Target: AraC effector-binding domain-containing protein from Bacteroidota.

Target sequence: MVEIKQNIQVYGLVTELTKSQTDNSKIIQKHWKIFNEELNRLKLNQNGGNWTKYGITFKTDERYFYLAGIPSNKKMVPDYFINKEIPKGEYEIFTHQGKMENIKRTLHEIYKVILPKSELKIEDQRTTGFFHFEKYDHRFQWNKQTSMLDIYLPLNTRM

Starting minibinder: SDEDFDRFFDPDLLAELDQMMKEGREKEAIARFREEQGEPFASTYTDDMLEYMLALRFMLILALALGARQ

Computed backbone of the complex, before any changes:
């Protein structure tokens, strides 16, 4: 469990998802390509080896959306970037280590093993504004054994 | 266990659930998912969380989505 001590302002591009897993896999892949190309065109990806990107999944008006973004502020990004705030608070972090083809083992551990047996309570997405977010940094290497990806789940601490 | 993993990621079940989601039959898909996975999973998560899991297959979609930086 980790405490985020300050709200994080994330700016980026949003795409609408569907309720189909197979559709959404392709939509999110395409969206990351579009977002990364936009960052490159705008020269917003020139922080050397110390980069951070966020993927945020949320639901509004019974429709699912995905934001691909960077931590920033309104003055440093185009007006058409959408802002989503990651609130300060307590989060459970699950780190996937290894090739991304093994992500199913990580998901099974989180949702079938750890969470059902714990006292942890997941916060309602209507309170935080998202279901979860992923944090990507230099440790993430597509399909490499040494790759690391952090998955943040907001916790309900109002007990 | 490997048996529990295979049940959680059963490709035939998941394809059936995905088709239900495409058809707007979310409540039926959620009920089927709870029944197939059993306790404690079935009582751990709200309908909203289970719908989210079915729509996004949790992190699997996200793992496939990331292009490399640049």

All structures here were modelled, and the effects on binding were estimated from them without any experimental test.

The first mutant changed the starting binder's Phe41 to Gln and Arg69 to Tyr. Phe41, in helix 4, lay against target Lys112, while Arg69, in the tail, had no steady partner. The mutant was predicted to bind far worse, so the start remained the reference for comparison. Tyr69 reached target Trp51, but Gln41 made no lasting contact, and binder Pro40 and Thr44 left target Pro116. Losing the ring may have loosened helix 4, though neither mutation was tested alone.

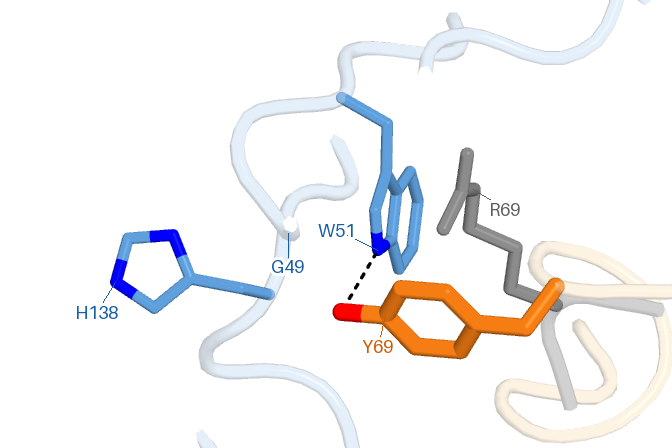
Arg69 to Tyr near target Trp51, with the old binder laid onto the new pose (old side chain gray, new orange, target residues blue). Here and below, any dashes link polar atoms that lie close in one sampled model; some don't hold up in repeat predictions, and the text doesn't count them.

Phe41 to Asp was paired with Ala63 to Ile, at a helix 5 position with no steady target contact. The modelled interaction got much weaker. Ile63 met target Ile28, but Asp41 formed no salt bridge with target Lys112, and binder Pro40 again left target Pro116. This suggested that covering the lysine's hydrocarbon stem mattered more here than offering an opposite charge, although Ile63 could also have contributed.

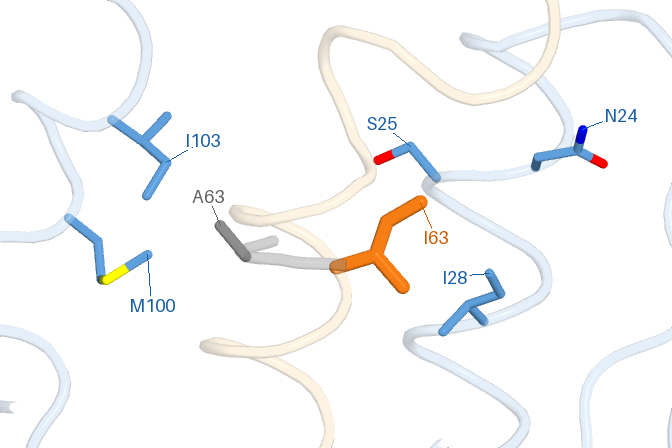
Ala63 to Ile, with target Ser25, Ile28 and Met100.

Next came Thr44 to Tyr in helix 4 and Met59 to Gly in helix 5. Thr44 rested on target Pro116, and Met59 only grazed target Leu107. The pair was predicted to improve binding and became the reference. Tyr44 covered target Leu115 and Pro116 and hydrogen-bonded to the Leu120 backbone, while the backbone of Gly59 bonded to target Gln21. The tyrosine's longer reach and polar tip offered a plausible reason, but the glycine may have shared the credit.

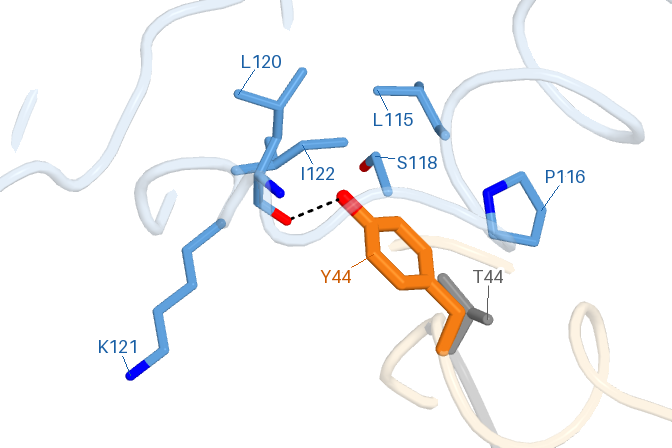
Thr44 to Tyr, with target Leu115, Pro116 and Leu120.

Phe8 to Gln replaced a helix 1 ring lying on target His108 and Lys112, and Leu64 to Val shortened a helix 5 residue touching target Tyr66 and Glu134. Predicted binding was about the same, and the reference stayed. The pose shifted: Gln8 hydrogen-bonded to target His108 and the Arg105 backbone, and Val64 met target Gln29 and Trp142. The new contacts apparently balanced those lost.

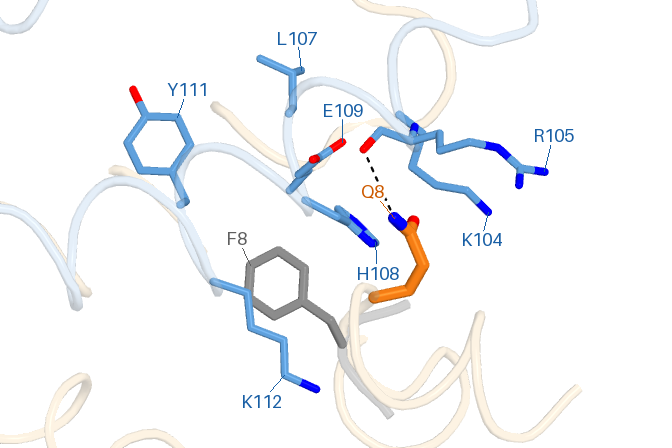
Phe8 to Gln, with target Arg105, His108 and Lys112.

Two helix 5 neighbours changed together, Leu56 to Val and Arg57 to Ile. Leu56 touched target Leu17, Asn24, Thr57 and Tyr64; Arg57 lay against target Tyr111, His132 and Ile151, hydrogen-bonding to the first two. This mutant was predicted to bind better and took over as the reference. Val56 kept all those partners except Asn24, and Ile57 met both rings without hydrogen bonds. Compact nonpolar residues may have fitted while avoiding the cost of burying a charge, though their separate effects were unknown.

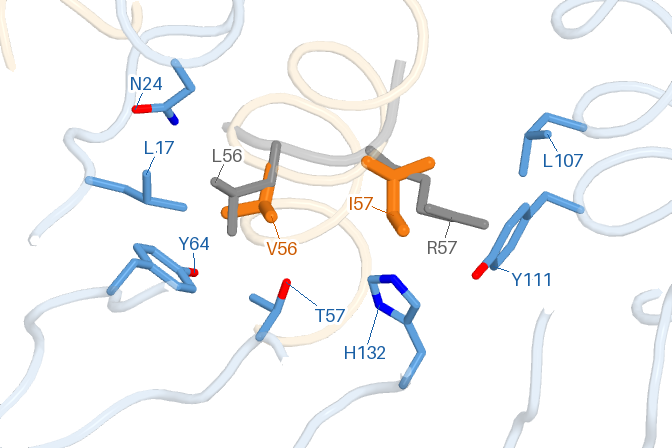
Leu56 to Val and Arg57 to Ile, with target Leu17, Tyr64, Tyr111 and His132.

Asp4 to Lys reversed a helix 1 charge that had bonded to target His108 and Lys112. It came with Leu66 to Glu, at the end of helix 5, where the leucine brushed target Ser25, Gln29 and Trp142. The modelled interaction hardly changed, and neither mutation was kept. Lys4 sat near the like charge of target Lys117, and Glu66 stayed marginal. The Asp4 salt bridge thus seemed dispensable, perhaps because water competed for it.

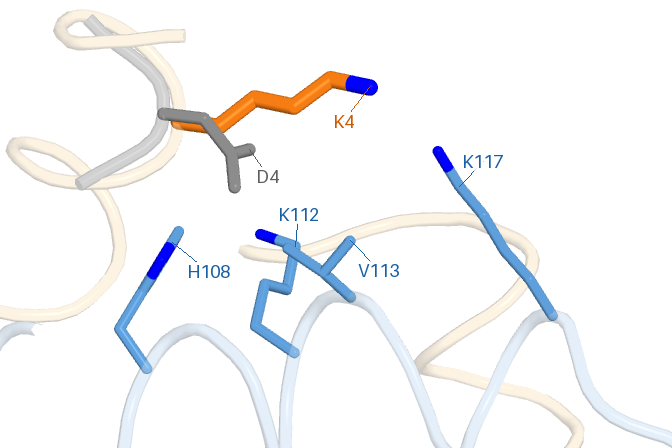
Asp4 to Lys, with target His108, Lys112 and Lys117.

Glu51 to Gln neutralized a helix 5 residue that formed salt bridges with target Lys19 and Lys59 and leaned on Tyr64. The mutant was predicted to bind about as well as the reference, which stood. Gln51 retained only a hydrogen bond to target Tyr64, implying that the two salt bridges brought little net benefit.

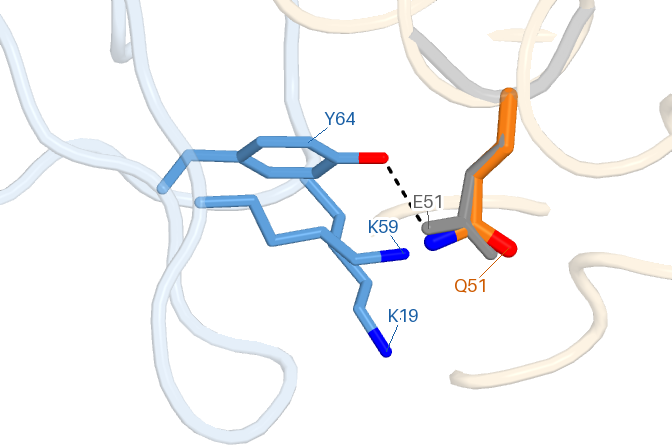
Glu51 to Gln, with target Lys19, Lys59 and Tyr64.

Phe9 to Gln was combined with Gln37 to Ala. Phe9, in the loop after helix 1, rested on target Lys104 and His108, while Gln37, in helix 3, hydrogen-bonded to target Lys112. Together they were predicted to impair binding severely and were dropped. Gln9 bonded to His108 but left Lys104, Ala37 scarcely reached Lys112, and binder Asp4 lost its hold on His108 and Lys112. Support along this target helix probably eroded through either mutation or both.

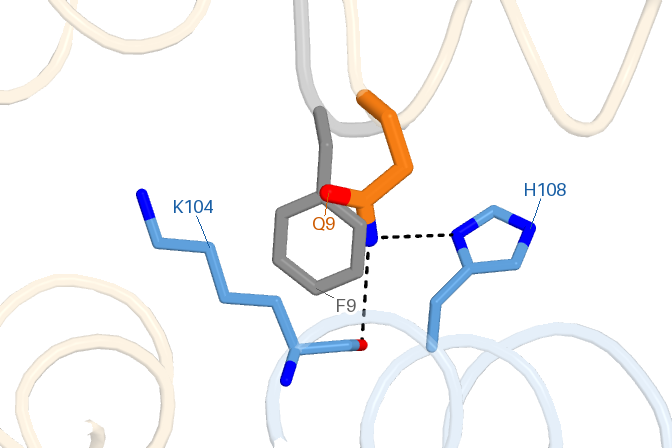
Phe9 to Gln, with target Lys104 and His108.

Tyr45 to Thr shortened a residue in the loop before helix 5 that lay against target Tyr111 and hydrogen-bonded to its backbone. This single mutant was predicted to bind far worse and was set aside. It could not be placed reliably on the target, so its contacts were unknown. Threonine was presumably too short to supply either the ring's packing or its distant hydroxyl.

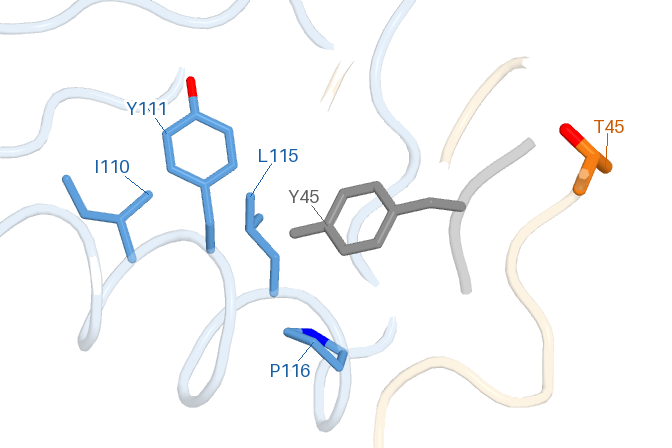
Tyr45 to Thr, laid onto the earlier design's pose, with target Tyr111, Leu115 and Pro116.

Another mutant carried Phe5 to His and Gly67 to Ser. Phe5, in helix 1, touched target Lys104, Arg105 and His108; Gly67, in the tail, skimmed target Gln29 and Trp142. Predicted binding stayed level, leaving the reference in place. His5 kept Arg105 and His108, while Ser67 hydrogen-bonded to Gln29 and touched Trp142. Either a smaller ring sufficed, it seemed, or the serine offset a loss.

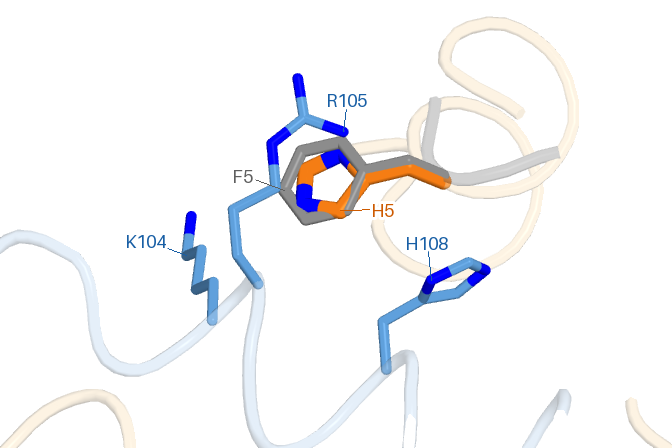
Phe5 to His, with target Lys104, Arg105 and His108.

Ala63 to Ser added a hydroxyl to a helix 5 residue that by now touched target Ser25, Ile28 and Gln29. The modelled interaction was about as strong as before, and alanine was retained. Ser63 lost Gln29 but preserved the other contacts, including a backbone hydrogen bond to Ser25. The hydroxyl apparently added nothing useful.

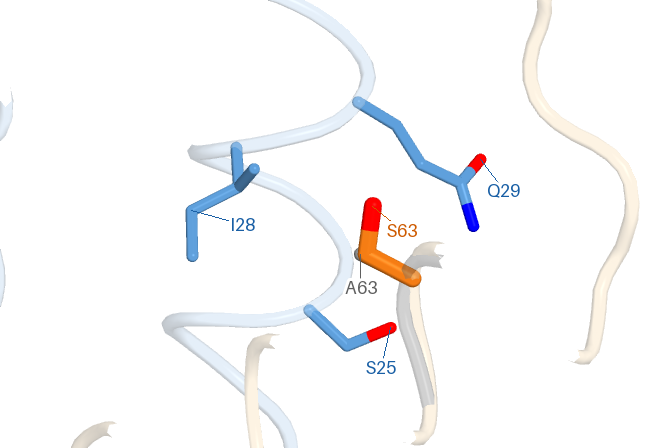
Ala63 to Ser, with target Ser25, Ile28 and Gln29.

Phe9 to Trp enlarged the loop's ring beside target Lys104 and His108. It was predicted to leave binding essentially unchanged and was not adopted. Trp9 stayed on Lys104, hydrogen-bonded to its backbone and traded His108 for target Leu107. Alongside the Gln9 double mutant, this hinted that an aromatic residue suited the position, with no reward for extra size.

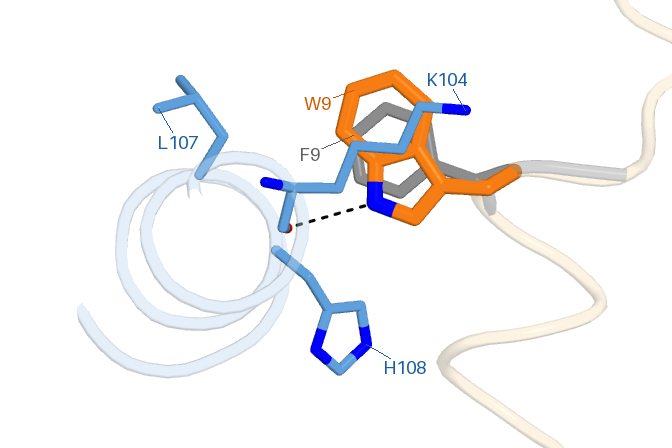
Phe9 to Trp, with target Lys104, Leu107 and His108.

Leu60 to Gln put an amide in helix 5 where leucine had touched target Ile28 and Glu134. The modelled interaction got stronger, and this mutant became the reference. Gln60 remained against Glu134 and hydrogen-bonded to both it and target His132, probably satisfying polar groups that leucine could not. The binder's tail also gained contacts with target Trp32 and Asn36, so part of the benefit may have been indirect.

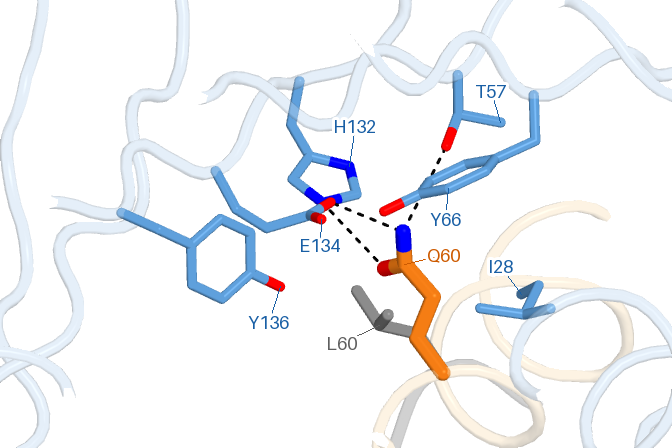
Leu60 to Gln, with target Ile28, His132 and Glu134.

Ala15 to Arg, at a helix 2 position with no steady partner, accompanied Ile57 to Leu, where isoleucine touched target Tyr111. The mutant was predicted to bind about equally well, and the reference held. Arg15 found no partner either, while Leu57 kept Tyr111 and added target Leu107. This nonpolar patch appeared to accept either isomer.

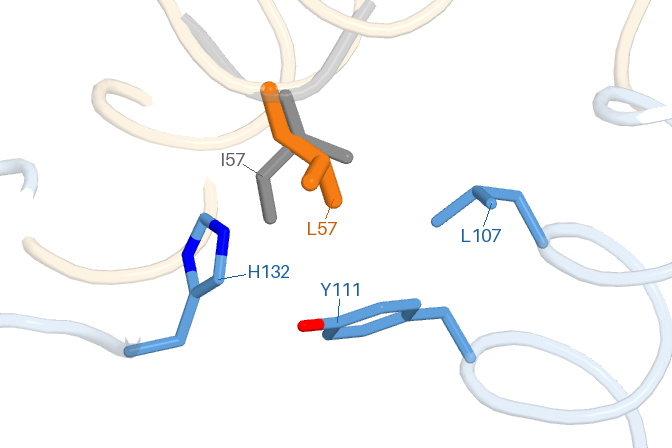
Ile57 to Leu, with target Leu107, Tyr111 and His132.

Glu26 to Asn replaced a helix 3 residue that lay along target Lys19 and formed a salt bridge with it. Predicted binding barely moved, so glutamate stayed. Asn26 made only glancing contact with the lysine, suggesting that this charge pair also contributed little.

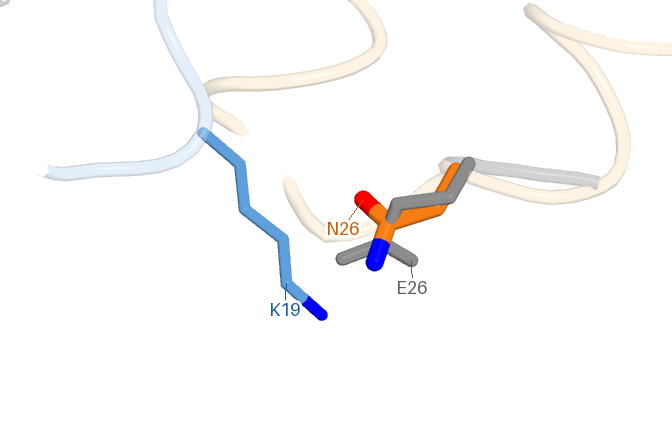
Glu26 to Asn, with target Lys19.

Phe5 to Trp was tried with Phe41 to Ala. Phe5 still touched target Lys104, Arg105 and His108, and Phe41 now spanned target Tyr111, Lys112 and Pro116. The pair was predicted to impair binding greatly. Trp5 lost Arg105, Ala41 reached only Pro116, and binder Asp4 left His108. The missing Phe41 ring was a likely cause, given the other mutants at that position, but a bulkier Trp5 could also have disturbed helix 1.

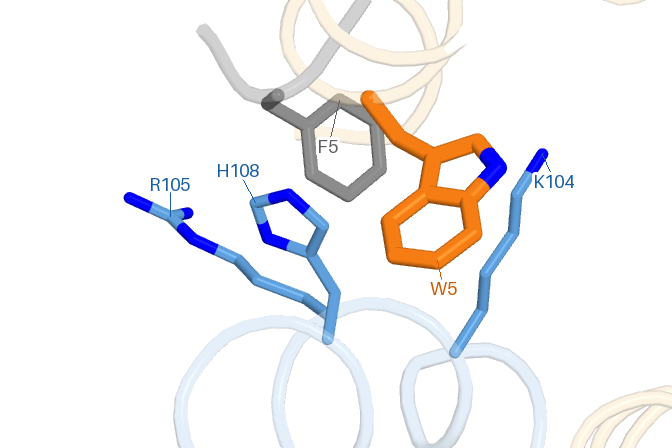
Phe5 to Trp, with target Lys104, Arg105 and His108.

The best design overall was the reference carrying Thr44 to Tyr, Leu56 to Val, Arg57 to Ile, Met59 to Gly and Leu60 to Gln. It was predicted to bind far better than the start, and its interface was modelled with confidence.

Final sequence: SDEDFDRFFDPDLLAELDQMMKEGREKEAIARFREEQGEPFASYYTDDMLEYMLAVIFGQILALALGARQ

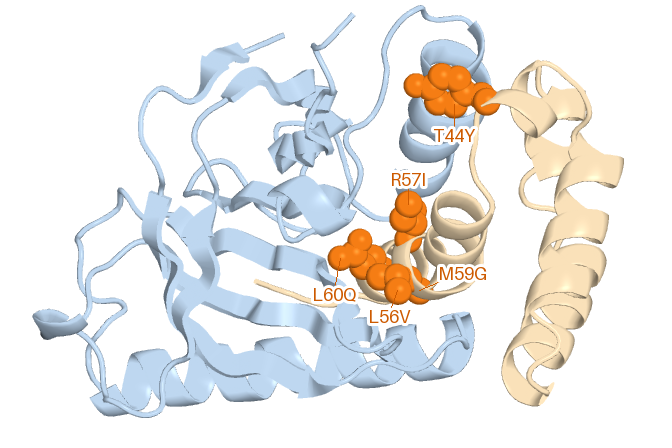
The final complex, with the target pale blue, the binder pale orange and side chains that differ from the start as orange spheres.

The predictions favored aromatic binder residues along the target stretch from Lys104 to Pro116. The clearest case was Tyr45, with its ring and backbone-directed hydroxyl at target Tyr111. Phe41, Tyr44 and a Phe or Trp at position 9 were also favored, though that evidence rested largely on double mutants. In binder helix 5, the models preferred Val56 with a nonpolar Ile or Leu at 57, accommodated Gly59, and rewarded Gln60 as a hydrogen-bonding partner for target His132 and Glu134.

The salt bridges from binder positions 4, 26 and 51 could each be given up with little predicted cost, and positions 8 and 63 tolerated polar replacements. What the predictions argued against was exchanging the rings at binder positions 9, 41 or 45 for small or polar side chains: every mutant that did so was predicted to bind far worse.